Researcher: What surface does this minibinder cover on its target, the UPF0122 protein GX834_04245 from a Clostridiaceae bacterium?

Target: MNEMIDPESKHLHICTLLDFYGSLLNDKQREMMTLFYYEDLSLFEISQIKNVSRQAVNSGVHRAVLKLEEFDRELNLVEIFSRNEVLKARLEGAIARSSWPEVEQVLSDWQEVEEPGKGIER

Starting binder: FAEFVREVKRALPELSKQLRDGVRALIAAGTSPDDIILFVDTFSEGAYNYIMSLPREYGERMRQ

The predicted pose of the binder on its target:
């Protein structure tokens, strides 16, 4: 995943944060973020809709992004669910092959990821 | 907010355990691979939706 370099990767990352944590924002913040990140409206277009200055929109969006990033520093859901998607794909592959020893290995690895240091293998 | 964080961190391992136990039970019951995969997908979506409902519950307190 190339989410660090390009502005579009940062945009997608913030959309992911908004998916996870948007309900923690108040209604005003959530609407503004929806217009900017999901609807791709410009700061100017949003300022006309909300009847505020372009600077006010920019500041509101920036503060909301900082809040979302703060939530993820505490919860780490973006990383956890990304990691779990990989584990789920491995699990489903092993099930599709009817490889039950491999299924047990994936289940054990999944438990170890959630409880580091309690795992037995590796 | 601290209570919300603590509940999420407690709930995720429990949901993972339920998934793992469910897969094992379905294998033991002789369930077809396709149906086990459907369970994995369906349970994972339900777990995601549960976790996502928690911010809404605590968001009322954190509006300020």

Modeller: Its two helices cover a largely hydrophobic, helical surface, running from target Phe20, Leu24 and Phe81 to Ile95, Trp100 and Leu107. All structures and outcomes here are computed predictions, not measurements.

Researcher: What do the binder mutations L12K and V40Q do?

Modeller: Leu12 rests on target Ile80 and Phe81, and Val40 on target Lys88, Leu91 and Glu92. The mutant comes out behind in the prediction, so the start remains the working design. Lys12 loses Phe81, while Gln40 loses Glu92 but hydrogen-bonds to Lys88's backbone. Reduced nonpolar packing at either site may be responsible.

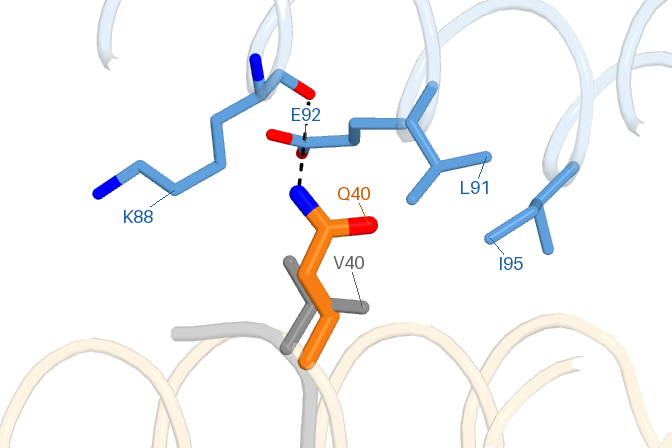
V40Q beside target Lys88, Leu91, Glu92 and Ile95, with the old side chain gray, the new one orange and target residues blue. These views use one predicted model apiece and draw its polar contacts as dashes; the text counts only contacts that most of the models share.

Researcher: And M62Q?

Modeller: Met62 has no lasting contact with the target. Predicted binding is unchanged, probably because glutamine finds no partner either.

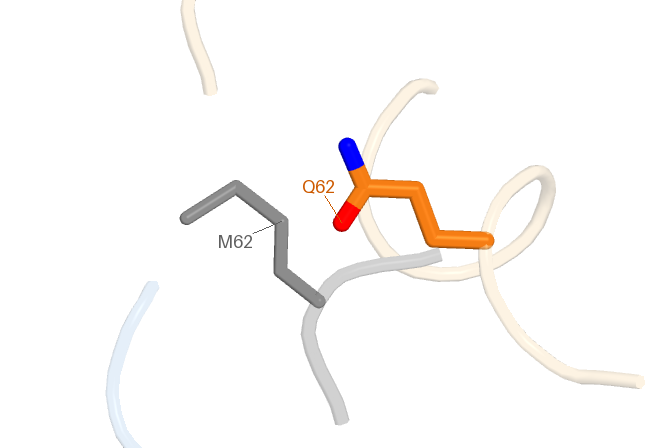
M62Q, with the old binder overlaid on the new pose and no target residue nearby.

Researcher: How about L12R with G59H?

Modeller: Leu12 meets target Ile80 and Phe81, while Gly59 grazes target Ser23 and Leu24. The modelled interaction stays about level. Arg12 loses Phe81 and approaches the positive target Arg83, but a salt bridge to target Glu114 may compensate. His59 only brushes the surface.

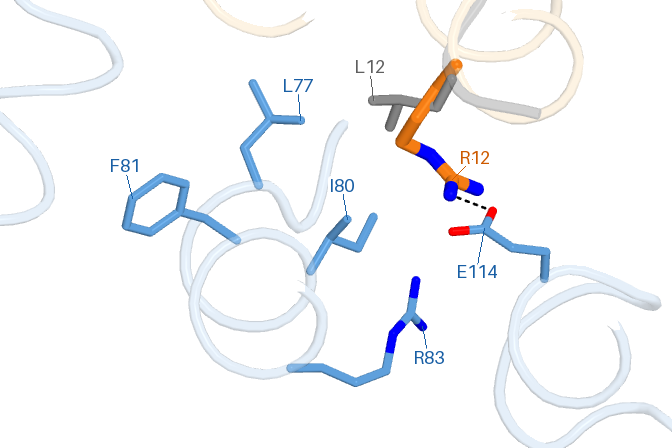
L12R among target Leu77, Ile80, Phe81, Arg83 and Glu114.

Researcher: What happens with I27M?

Modeller: Ile27 lies against target Trp100 and Val103. The prediction hardly moves. Methionine keeps both contacts, suggesting that either hydrophobic shape fits.

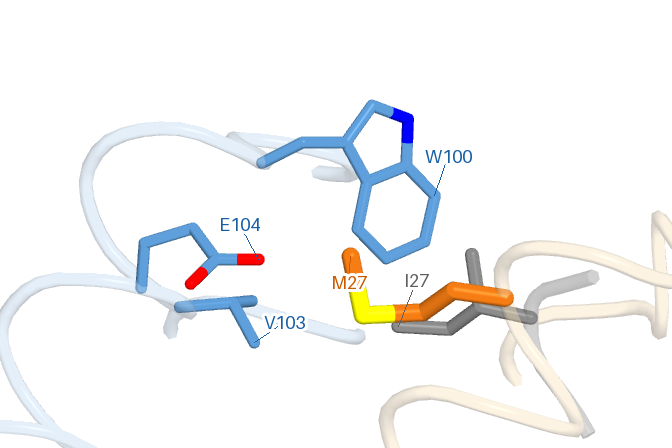
I27M near target Trp100, Val103 and Glu104.

Researcher: And L12R, L19W and P55W together?

Modeller: Leu12 touches target Ile80 and Phe81, Leu19 target Trp110, and Pro55 target Leu24. Predicted binding is greatly reduced. No reliable pose emerges, so contacts cannot explain it. Since Arg12 is tolerated alongside His59, crowding by one or both new tryptophans is plausible.

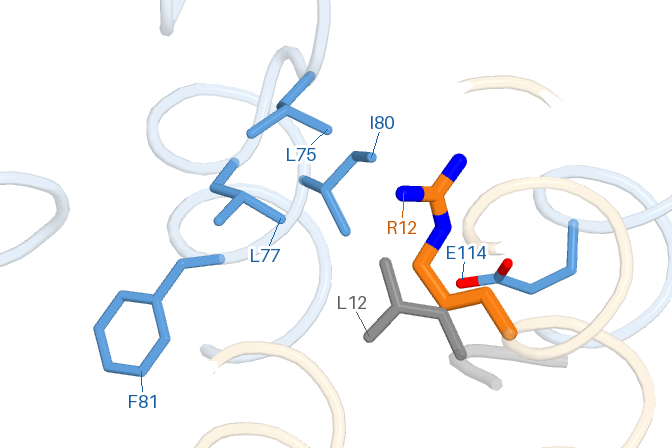
L12R with target Leu75, Leu77, Ile80, Phe81 and Glu114.

Researcher: What does R20E do?

Modeller: Arg20 leans on target Leu107 and Gln111. Predicted binding is essentially unchanged. Glu20 keeps only Leu107, and binder Ser16 loses its hydrogen bond to target Glu114, so neither that bond nor the positive charge seems essential.

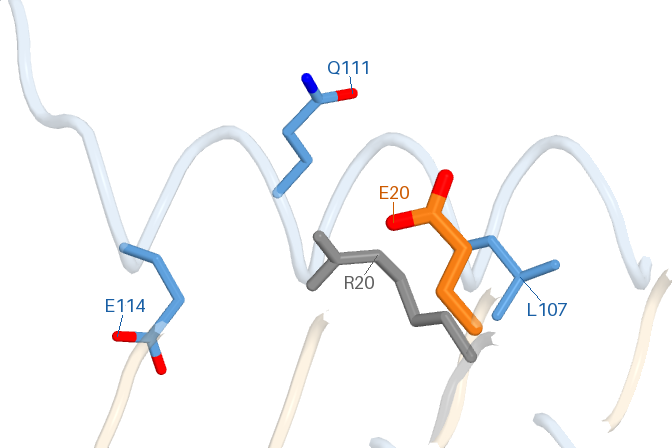
R20E beside target Leu107, Gln111 and Glu114.

Researcher: What about L12W, I37Y and M52F?

Modeller: Leu12 contacts target Ile80 and Phe81, Ile37 covers target Glu92, Ile95 and Ala96, and Met52 meets target Phe20. This mutant roughly ties in the prediction. Trp12 trades Phe81 for target Asn84 and a hydrogen bond to target Glu114, Tyr37 retains only Glu92, and Phe52 adds Phe81. Gains and losses may cancel.

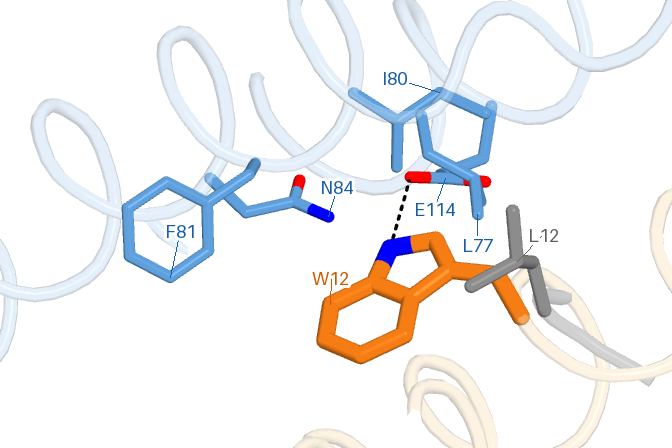
L12W among target Leu77, Ile80, Phe81, Asn84 and Glu114.

Researcher: And R56L with R63H?

Modeller: Arg56 skims target Ser23, and Arg63 has no regular partner. The modelled interaction holds steady. Neither replacement engages the target, which likely explains the indifference.

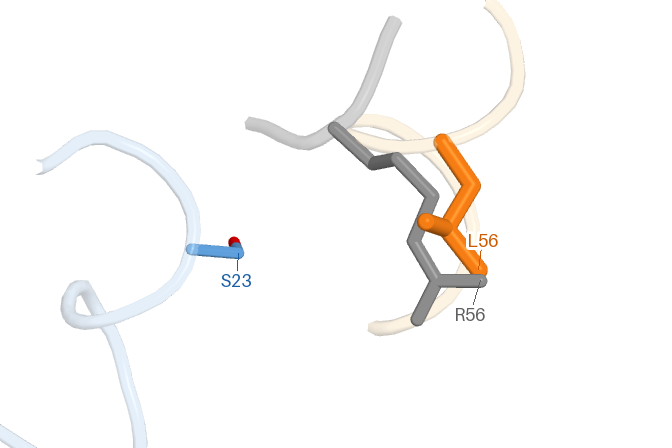
R56L near target Ser23.

Researcher: How does P33G fare?

Modeller: Pro33, early in the binder's second helix, sits on target Ile95. Predicted binding stays much the same. Glycine scarcely reaches Ile95, so this contact appears dispensable.

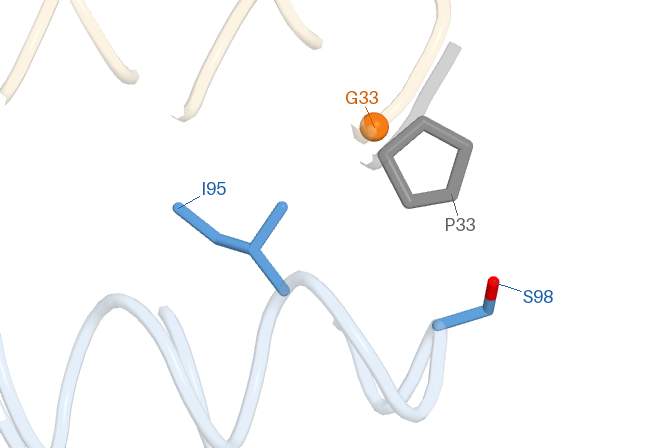
P33G beside target Ile95 and Ser98.

Researcher: What about I37L with I51L?

Modeller: Ile37 covers target Glu92, Ile95 and Ala96, and Ile51 meets target Leu77 and Phe81. The pair is predicted to improve binding, and this mutant becomes the working design. Leu37 keeps the same partners, while Leu51 loses Leu77. The contacts do not explain the gain, though leucine's greater preference for helices might.

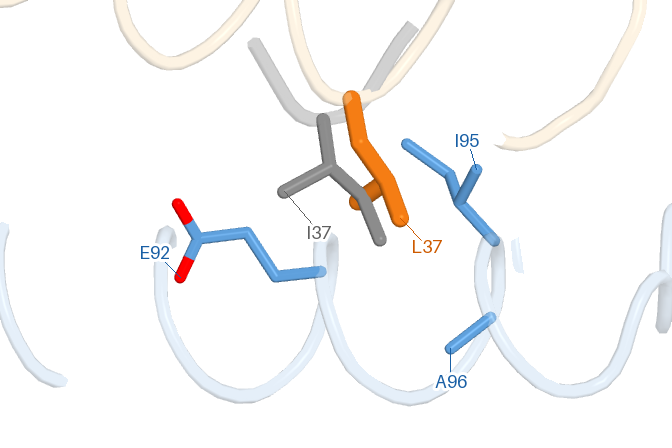
I37L against target Glu92, Ile95 and Ala96.

Researcher: And P13R, L19F and L51I?

Modeller: Pro13 grazes target Glu114, Leu19 touches target Trp110, and Leu51 touches target Phe81. The modelled interaction gets stronger, and all three are carried forward. Arg13 has no steady partner, Phe19 spans target Leu91 and Trp110, and the restored Ile51 regains target Leu77. Fuller packing or removing a proline from the first helix could help, but their effects are not separated.

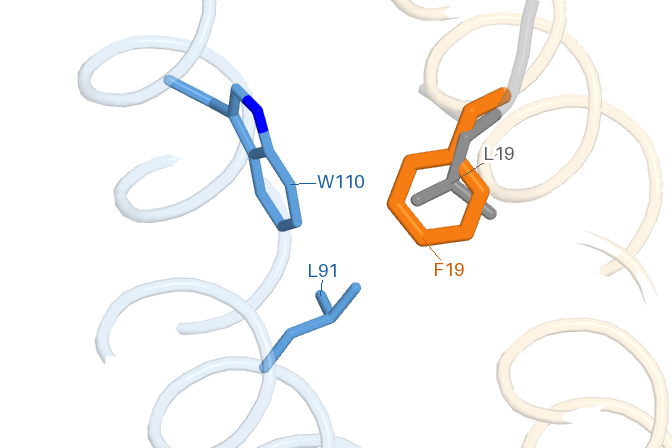
L19F beside target Leu91 and Trp110.

Researcher: What do V23R and I27T do?

Modeller: Val23 rests on target Leu107, and Ile27 on target Trp100 and Val103. The mutant comes out far behind in the prediction. Both replacements make only glancing contact, and binder Phe19 loses target Leu91. Charged or polar groups probably suit this hydrophobic patch poorly, though either mutation could dominate.

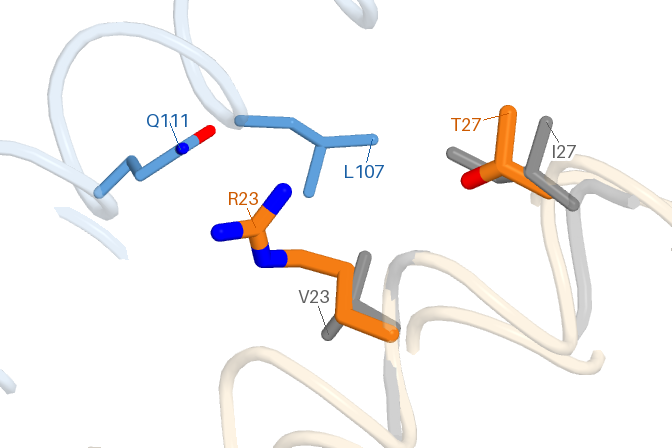
V23R and I27T near target Leu107 and Gln111, with the old binder overlaid on the new pose.

Researcher: And P55L?

Modeller: Pro55 touches target Leu24 and has a backbone hydrogen bond with target Ser23. Predicted binding is improved, so Leu55 joins the working design. It keeps Leu24 without that bond. With no new partner gained, a more regular helix or a snugger fit is a possible reason.

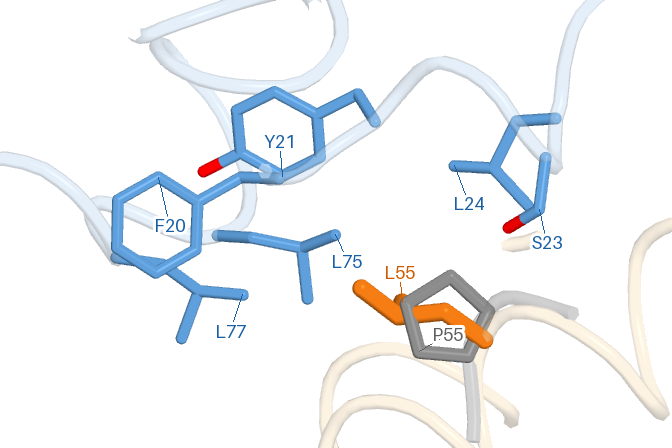
P55L among target Phe20, Tyr21, Ser23, Leu24, Leu75 and Leu77.

Researcher: How about F19L, S44A and E57D?

Modeller: Phe19 contacts target Leu91 and Trp110, Ser44 meets target Lys88, and Glu57 lacks a stable partner. The prediction is about even, so the working design stands. Leu19 loses Leu91, Ala44 keeps Lys88, and Asp57 stays unengaged. Phenylalanine may be unnecessary, although new contacts from binder Lys9 and Leu12 to target Ile80 could mask its loss.

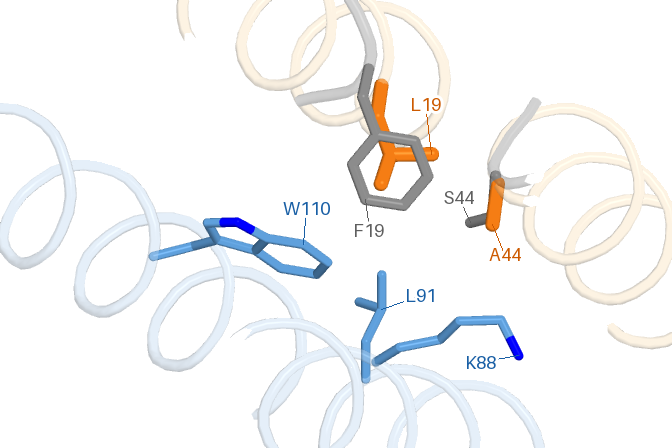
F19L and S44A with target Lys88, Leu91 and Trp110.

Researcher: What happens with K9D and L55V?

Modeller: Lys9 hydrogen-bonds to the backbone of target Glu74, and Leu55 lies on target Leu24. Predicted binding is unchanged. Asp9 gives up the bond, while Val55 retains Leu24, suggesting that a smaller aliphatic side chain suffices.

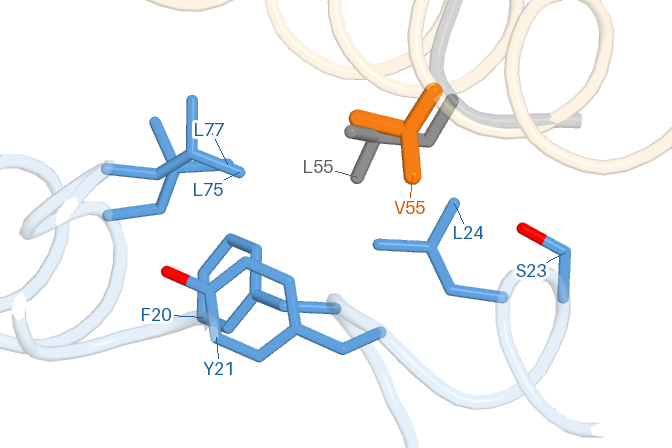
L55V among target Phe20, Tyr21, Ser23, Leu24, Leu75 and Leu77.

Researcher: And S16A with S44A?

Modeller: Ser16 hydrogen-bonds to target Glu114, and Ser44 touches target Lys88. The modelled interaction is about as strong as before. Each alanine rests against the same partner, so neither hydroxyl seems necessary.

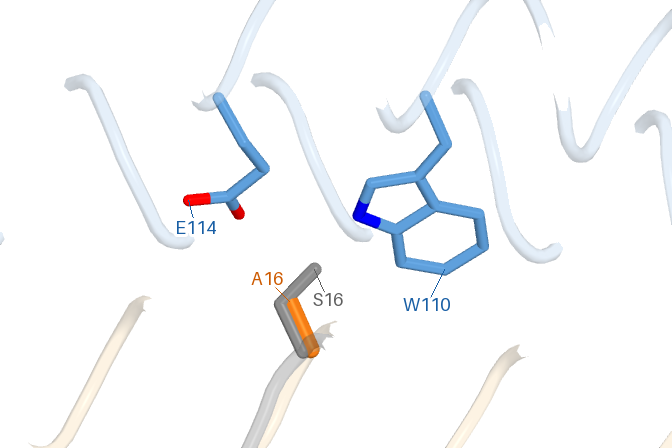
S16A beside target Trp110 and Glu114.

Researcher: Which design is best overall?

Modeller: The one carrying P13R, L19F, I37L and P55L, which comes out far ahead of the start in the prediction.

Its sequence: FAEFVREVKRALRELSKQFRDGVRALIAAGTSPDDILLFVDTFSEGAYNYIMSLLREYGERMRQ

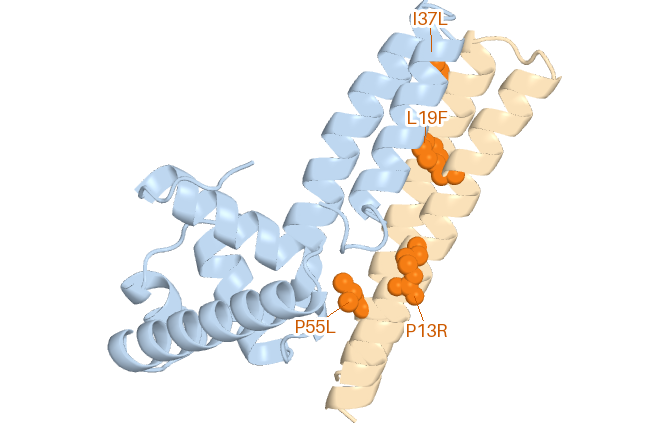
The whole final complex, with the target pale blue, the binder pale orange and side chains that differ from the start as orange spheres.

Researcher: What does this target want from a binder?

Modeller: The predictions favor hydrophobic side chains along both binder helices. On the first, that means Val23 against target Leu107, isoleucine or methionine at 27 against target Trp100 and Val103, and phenylalanine or leucine at 19 against target Trp110. On the second, the best design puts Leu37 on target Ile95, Val40 on target Lys88, Ile51 on target Leu77 and Phe81, and Leu55 on target Leu24, where valine also serves.

Binder Phe1 and Tyr48 add aromatic packing, and binder Arg24 and Asp41 form salt bridges with target Glu104 and Lys88, but no mutant tests these. Binder position 12 accepts some variety, and the hydroxyls at 16 and 44 appear optional.

The predictions favor designs without the prolines at 13 and 55, though only the change at 55 is isolated. They argue against three binder combinations: Arg23 with Thr27, Lys12 with Gln40, and tryptophans at 19 and 55 alongside Arg12.